# Fitting a nanobody to a helix and its neighbouring loops on phospholipase D

An arginine stood out from a helix of phospholipase D, from Pseudomonadota, and the starting nanobody met it with the backbone of its CDR3 loop. Beside it lay a hydrophobic patch, with more arginines along the far rim. All structures and outcomes here were computed predictions, and none was measured in a lab.

The target sequence: MIRIIGLAAALSVSCAAQAAPGVEVGFSPEGSARALVLQVIGEARRSIQVLAYAFQAQDVTEALVAAQRRGVEVRVVVDKDRNTGKASRAAMDFAVRNGVALRTNARFHLHHDKTIIVDVSTVQTGSFNFAPSAETKNSENVVVIREMPEVAARFLSHWQSRWSGGVPYRGQ

The starting nanobody: QLQLVESGGGLVQAGGSMRLSCAASGSISDQFNGWHRQAPGKQRELVAAILGDIRDTDDSVKGRFTISRDNTKNTVYLQMNSLKVEDTAVYYCARLGDEESFRFYWGQGTQVTVSS

In silico complex, binder last:
Amino acid sequence: MIRIIGLAAALSVSCAAQAAPGVEVGFSPEGSARALVLQVIGEARRSIQVLAYAFQAQDVTEALVAAQRRGVEVRVVVDKDRNTGKASRAAMDFAVRNGVALRTNARFHLHHDKTIIVDVSTVQTGSFNFAPSAETKNSENVVVIREMPEVAARFLSHWQSRWSGGVPYRGQ
Amino acid sequence: QLQLVESGGGLVQAGGSMRLSCAASGSISDQFNGWHRQAPGKQRELVAAILGDIRDTDDSVKGRFTISRDNTKNTVYLQMNSLKVEDTAVYYCARLGDEESFRFYWGQGTQVTVSS
């Protein structure tokens, strides 16, 4: 039974044990890929780093902002040229206005990664762009590698290299 | 030829402080570095990590432990404050291996024992 505990509780109530090491998969358009992406973001406690090509999906962006509001440090790097359209600007403006640090990267032919790193331990990756078409129209695969710090560290080092080459996005 | 050498462990009373050091034989700039610990009968767990300006600290030690580095000395530190008996463990520093491997290079470990 989960109990709501006030701020004064010294016991970390948190959910039952964090997810055990393991691998989960999800697919579009069946819905399980979207569900896993949102679940991984929703479970974040300390940090999220995102690598993206298309960055447009409202539900994903709202989940990232909700994590930021919970005190999770959220940082996003996206492809520059793919995200000049109206849907991308709306998503990026909303994220930045709500405290998400976001950069665009133009150093490669395509910044084509679709990856979320959570709490330096869990990685979501696969074909799923953070866009409505990946949620409901395209054939997509998502893999979540849970609680594997060595794998997460490797992805985080990759993320850092793309983040350091990015340009801060200010909005509008 | 990368070598990682931990130091600073030992016996400390509950409520006390201790700083662990991990000296590397090569540059630590822009490298992932972490501190892990393994208590008796438990799995090794990541305690703190540093990469660029990212600092991460496990929830069990948040607010008490701080990871830092000195790039001029190629040394990563773990400052441990308000130590508890449950912090008793062997502490290992770790760095990522070569580019095509996700495996860590590990130090030999340093024992930290917190007495009540």

Numbering runs sequentially along each chain, not by an antibody scheme. Each round made substitutions in the running best, initially this nanobody.

## The hydrophobic patch and the CDR2 rim

Round 1, F32N/D58Q/E99D, was expected to reduce affinity sharply. The binder's Phe32, in CDR1, had rested on the target's Val120, Ala153 and Leu156, whereas its Asp58 and Glu99 only grazed the surface. The variant could not be placed reliably. A polar asparagine facing that greasy patch was the likeliest cause, though it was not tested alone.

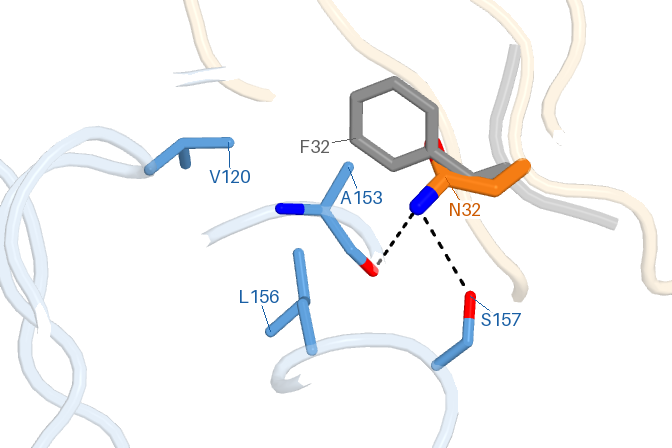
F32N beside the target's Val120, Ala153, Leu156 and Ser157, with the old side chain gray, the new one orange and target residues blue. Dashes in these pictures mark polar contacts in a single prediction; a bond that most other predictions lack is treated as absent in the text.

In round 2, T57S left expected affinity about the same. Threonine and serine both hydrogen-bonded through the backbone to the target's Arg46, suggesting that threonine's methyl group added little. The running best kept Thr57.

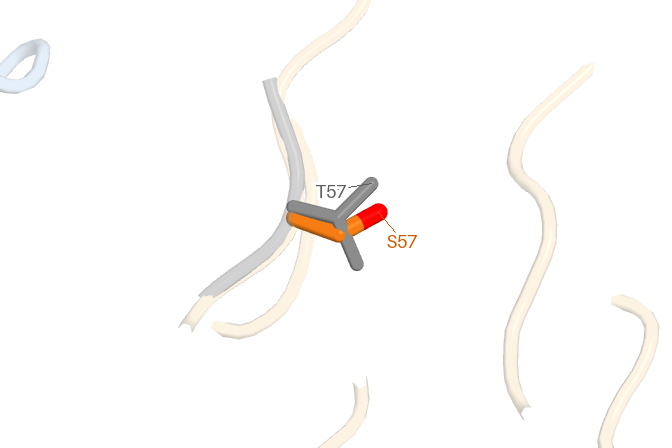
T57S, with no target residue near enough to be drawn.

Round 3 combined F32Y/D53Y/I54W and was expected to reduce affinity greatly. In CDR2, Asp53 had formed a salt bridge with the target's Arg75, and Ile54 had leaned on the target's Leu156 and Trp159. No dependable binding arrangement remained. The lost charge, the added bulk or a new hydroxyl facing the hydrophobic patch could each have contributed.

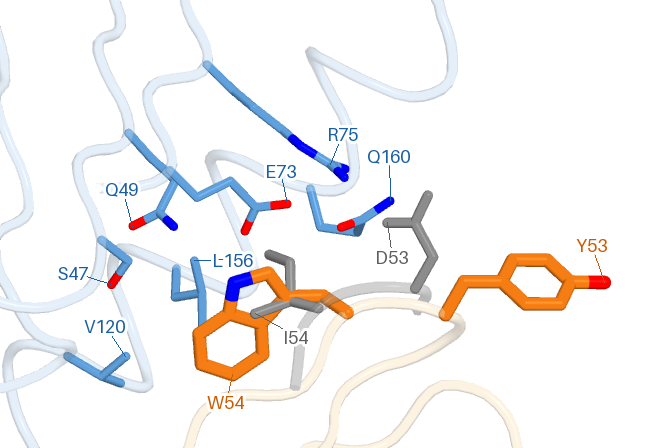
I54W and D53Y near the target's Gln49, Arg75, Val120, Leu156 and Gln160.

With T57W in round 4, expected affinity fell steeply. The backbone hydrogen bond to the target's Arg46 survived, and the binder's Leu51 even gained contact with the target's Ser157, so the contacts did not explain the loss.

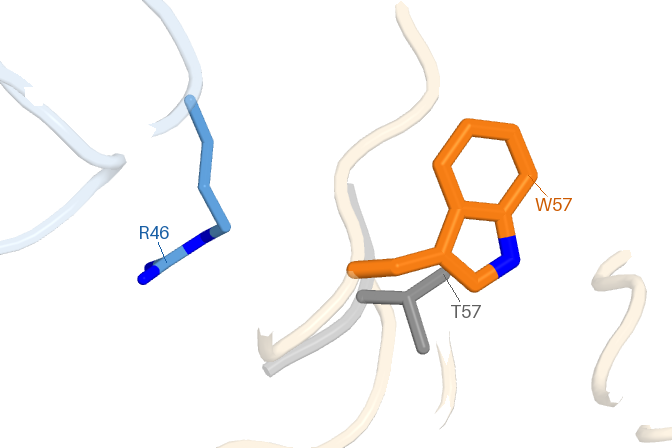
T57W next to the target's Arg46.

Round 5, D56S/S101A/F102L, was expected to reduce affinity by a wide margin. The binder's Asp56 had lain against the target's Val120 and Arg46, forming a salt bridge with the latter, while serine offered only a hydrogen bond to that arginine. In CDR3, Ala101 kept the backbone bond to the target's Arg154, the prominent helix arginine. Leu102 also settled against it, giving up phenylalanine's contact with the target's Glu150 and Val151. Thinner contact at position 56 was one plausible cause.

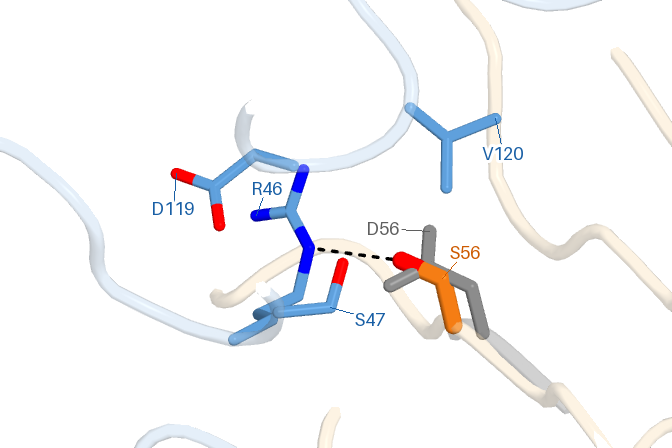
D56S among the target's Arg46, Ser47, Asp119 and Val120.

For L51R, in round 6, the prediction was a large reduction in affinity. Leu51 of CDR2 had nestled against the target's Leu156 and Gln160, and with arginine there the complex became uncertain. A long, charged side chain probably fitted poorly beside the target's leucine.

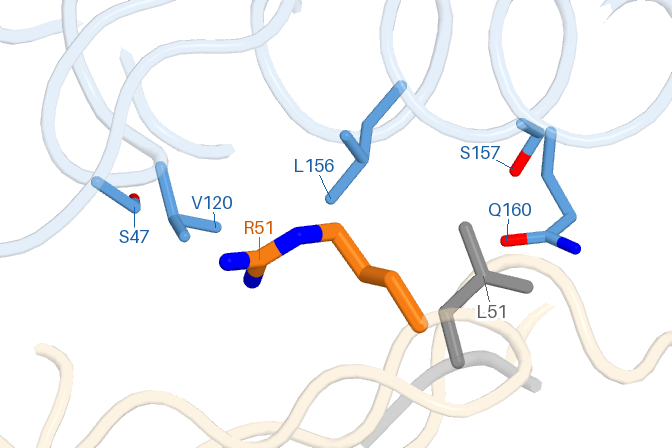
L51R laid onto the earlier design's pose, near the target's Val120, Leu156, Ser157 and Gln160.

## Along the helix and back to CDR2

Round 7 brought Q31V/N33M/F102V, which was expected to enhance affinity and became the running best. CDR1 positions 31 and 33 made no lasting target contact before or after. In CDR3, Phe102 had covered the target's Glu150 and Val151, while valine merely brushed Arg154. These contacts did not account for the gain. The substitutions may have helped shape the loops, but none could be credited individually.

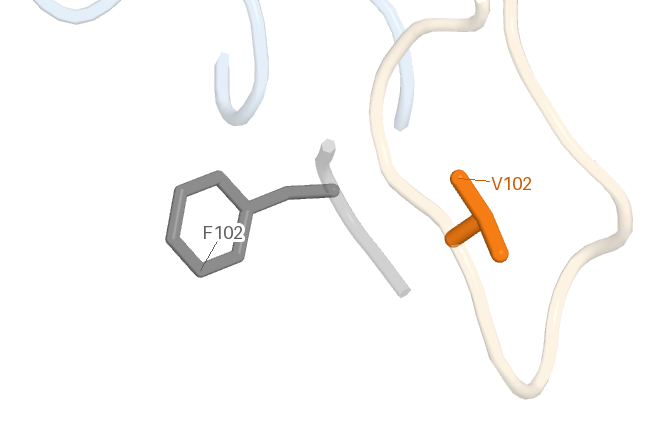
F102V, with the old binder laid onto the new pose and no target residue close enough to draw.

In round 8, D53I/I54H/G97K was expected to reduce affinity severely, and no trustworthy complex emerged. The binder gave up the acid paired with the target's Arg75 and offered a more polar histidine to the target's Leu156 and Trp159. It also put a positive lysine where glycine had made a backbone bond to the target's Arg154. Any of these could have hurt.

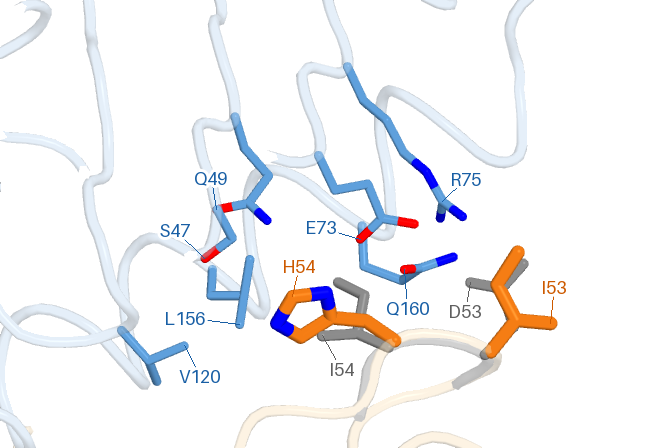
I54H and D53I near the target's Gln49, Arg75, Val120, Leu156 and Gln160.

A49W alone, in round 9, reduced expected affinity heavily. The binder's Ala49 had scarcely reached the target's Val120, and tryptophan pressed against both that valine and Leu156. However, the binder's Ile54 lost its hold on Leu156, and its Asp56 came away from Val120. The large ring seemed to win its contacts by displacing its neighbours.

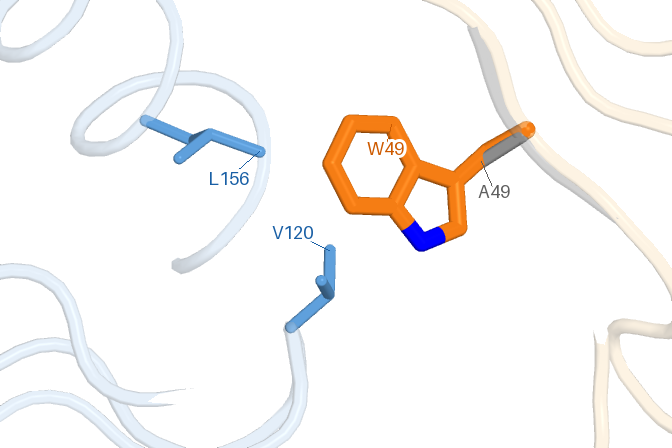
A49W with the target's Val120 and Leu156, the old binder laid onto the new pose.

Round 10, D56G/L96I/F104I, was expected to reduce affinity drastically, leaving the nanobody without a reliable position. In CDR3, Leu96 had sat on the target's Ala153 and Arg154, and Phe104 on the target's Pro149, Glu150 and Ala153. Isoleucine branches close to the backbone and may have matched this helix poorly. Glycine also erased the side chain that had engaged the target's Arg46 and Val120.

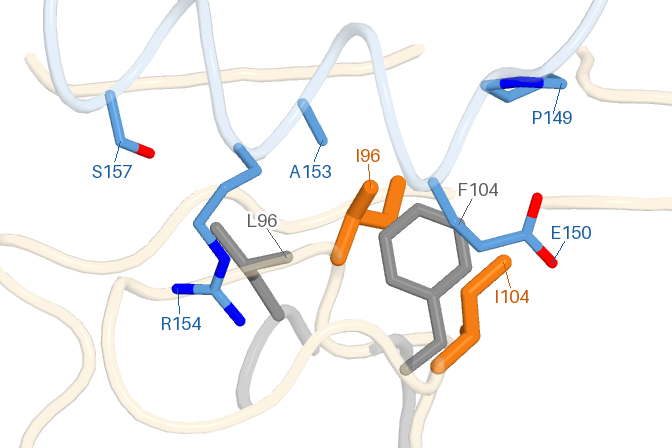
L96I and F104I laid onto the earlier design's pose, by the target's Pro149, Glu150, Ala153 and Arg154.

Round 11 tried I54V/V102I/F104Y, and expected affinity dropped markedly. The binder's shorter Val54 only skimmed the target's Leu156, Trp159 and their neighbours. Its Tyr104 held on to the target's Glu150 but lost Pro149 and Ala153, while position 102 stayed marginal. Looser hydrophobic packing at both ends of the helix was a reasonable explanation.

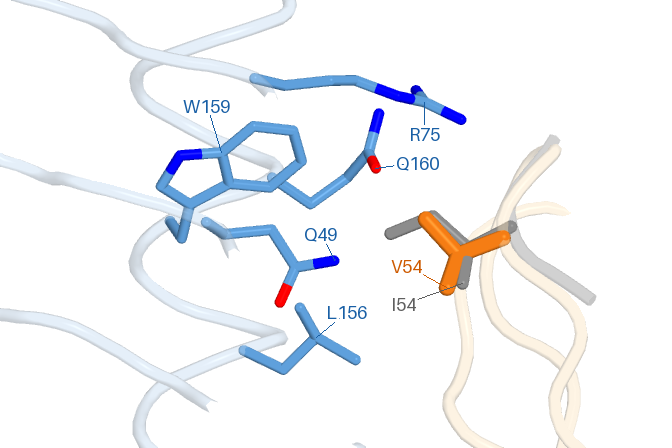
I54V facing the target's Gln49, Arg75, Leu156, Trp159 and Gln160.

The pair D56G/D58E, in round 12, was expected to reduce affinity strongly, and its placement on the target was doubtful. The binder's Asp58 had hardly met the target's Arg46, so suspicion fell on position 56. Glycine there could supply neither the salt bridge to that arginine nor the side-chain contact with the target's Val120, and may have loosened CDR2.

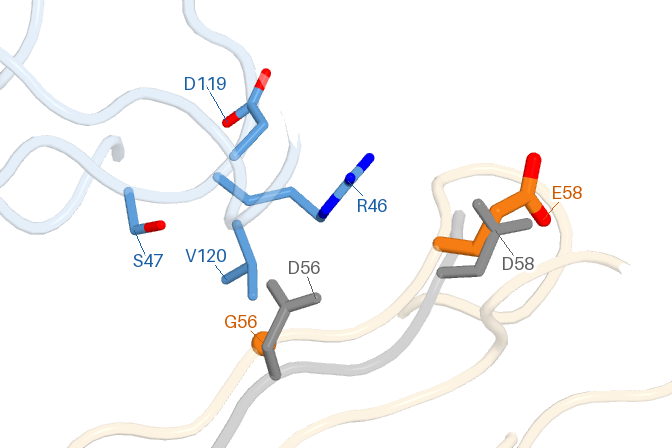
D56G and D58E near the target's Arg46, Ser47, Asp119 and Val120.

## Around the target's Arg154, Arg46 and Val120

In round 13, G97S/E99D was expected to enhance affinity, and both substitutions were carried forward. The binder's Ser97 kept the backbone bond to the target's Arg154 and added a further hydrogen bond to it. Asp99 made a backbone bond to the same arginine, which glutamate had only grazed. Arginine can donate hydrogen bonds in several directions, so a fuller cradle of acceptors probably helped, although the substitutions were not separated.

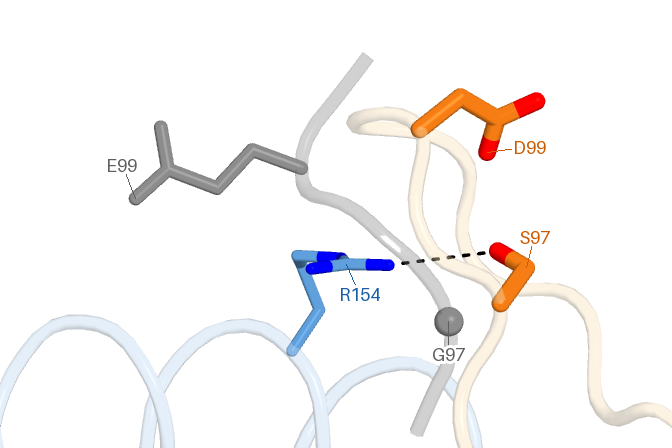
G97S and E99D around the target's Arg154.

Round 14, D56Y, enhanced expected affinity and joined the running best. Tyrosine gave up the salt bridge but lay against the target's Arg46, Asp119 and Val120, hydrogen-bonding to the backbone of Asp119. The binder's Thr57 gained a hydrogen bond to Arg46, and its Lys62 came against that arginine despite their like charges. Together with the serine and glycine variants, this suggested that filling the space mattered more than carrying a negative charge.

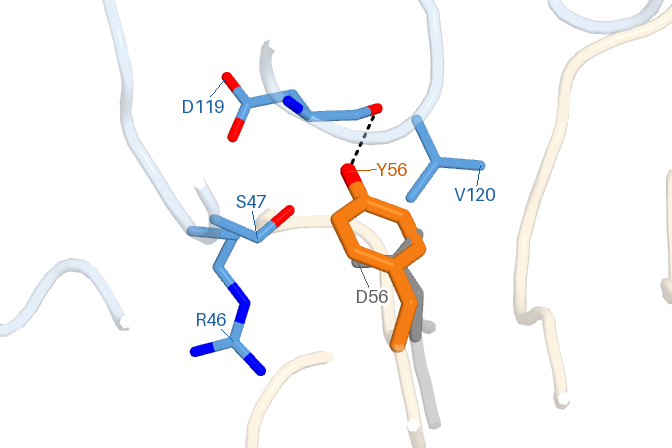
D56Y among the target's Arg46, Ser47, Asp119 and Val120.

S101Y, in round 15, was expected to reduce affinity sharply. The binder's Ser101 had made a backbone bond to the target's Arg154, which tyrosine hardly reached. Alanine had preserved that bond earlier, so the bulky ring probably disturbed the loop's fit.

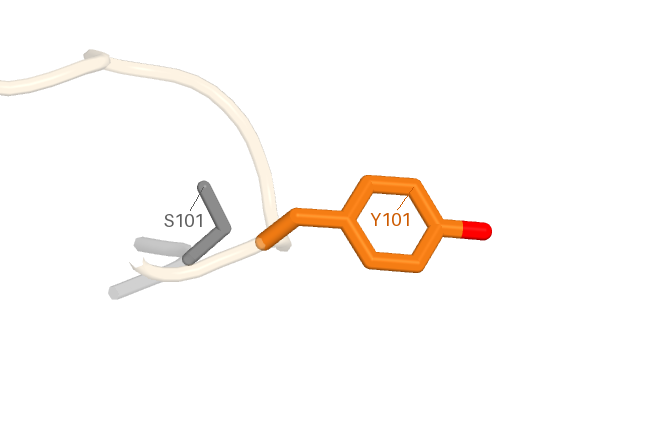
S101Y, with no target residue within drawing distance.

Round 16 paired T57Y/V102A, for a large expected reduction in affinity. The binder's Tyr57 retained only the backbone bond to the target's Arg46. Its Ala102 touched and hydrogen-bonded to the target's Arg154 but left Glu150 and Val151, which valine had by then come to cover. Elsewhere, the binder's Leu46 lost the target's Val120, and its Tyr56 lost both the Arg46 packing and the Asp119 bond. Since tryptophan had also fared badly at position 57, bulk there was a plausible culprit.

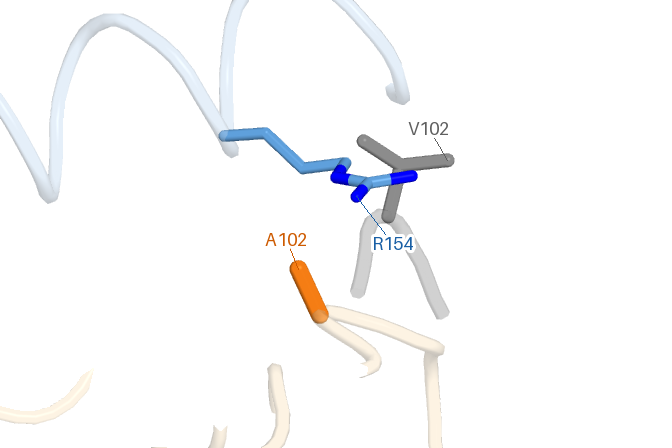
V102A beside the target's Arg154, the old binder laid onto the new pose.

In round 17, F32W was expected to reduce affinity greatly. Phenylalanine had spanned the target's Val120, Ala153 and Leu156, but tryptophan kept only Ala153. The binder's Leu46 slipped off Val120, and its Tyr56 lost the bond to the target's Asp119. Framework residue Asp59 traded packing on the target's Arg45 for a salt bridge with Arg46. The larger ring apparently shifted the surrounding interface.

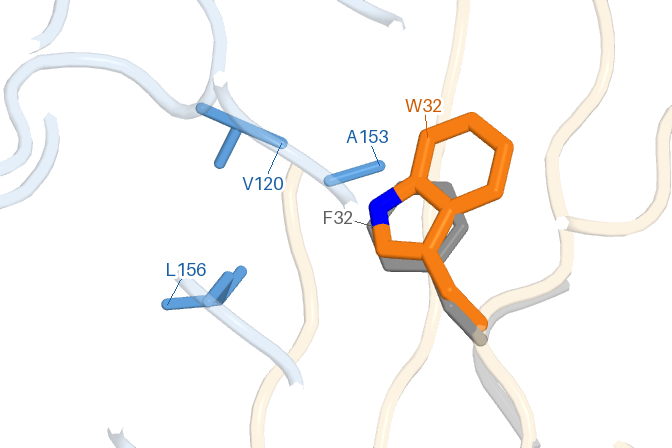
F32W against the target's Val120, Ala153 and Leu156.

## The whole interface

The best design was the one from round 14, carrying Q31V/N33M/D56Y/G97S/E99D/F102V. Together these substitutions were expected to enhance affinity greatly over the start, and the interface was predicted with confidence.

Its sequence: QLQLVESGGGLVQAGGSMRLSCAASGSISDVFMGWHRQAPGKQRELVAAILGDIRYTDDSVKGRFTISRDNTKNTVYLQMNSLKVEDTAVYYCARLSDDESVRFYWGQGTQVTVSS

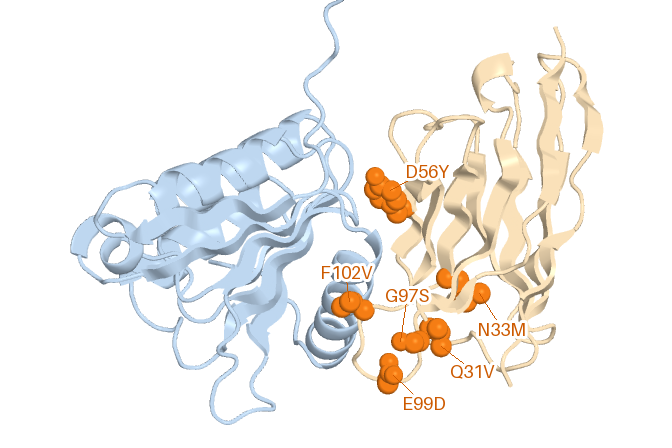
The final complex, with the target pale blue, the binder pale orange and side chains that differ from the start as orange spheres.

At the centre, the predictions favored closely fitted hydrophobic side chains, with the binder's Phe32, Leu51 and Ile54 covering the target's Val120, Ala153, Leu156 and Trp159. The binder's Leu96, Val102 and Phe104 continued that cover along the helix, though they were only ever changed alongside other positions.

Around the target's arginines, the favored design had small polar residues at binder positions 97, 99 and 101 to cradle Arg154, and retained acids at 53 and 59 opposite Arg75 and Arg45. Beside the target's Arg46, the predictions preferred tyrosine at binder position 56 and a small threonine or serine at 57. They argued against tryptophan at binder positions 32, 49 and 57, arginine at 51, tyrosine at 101 and, less directly, shrinking position 56.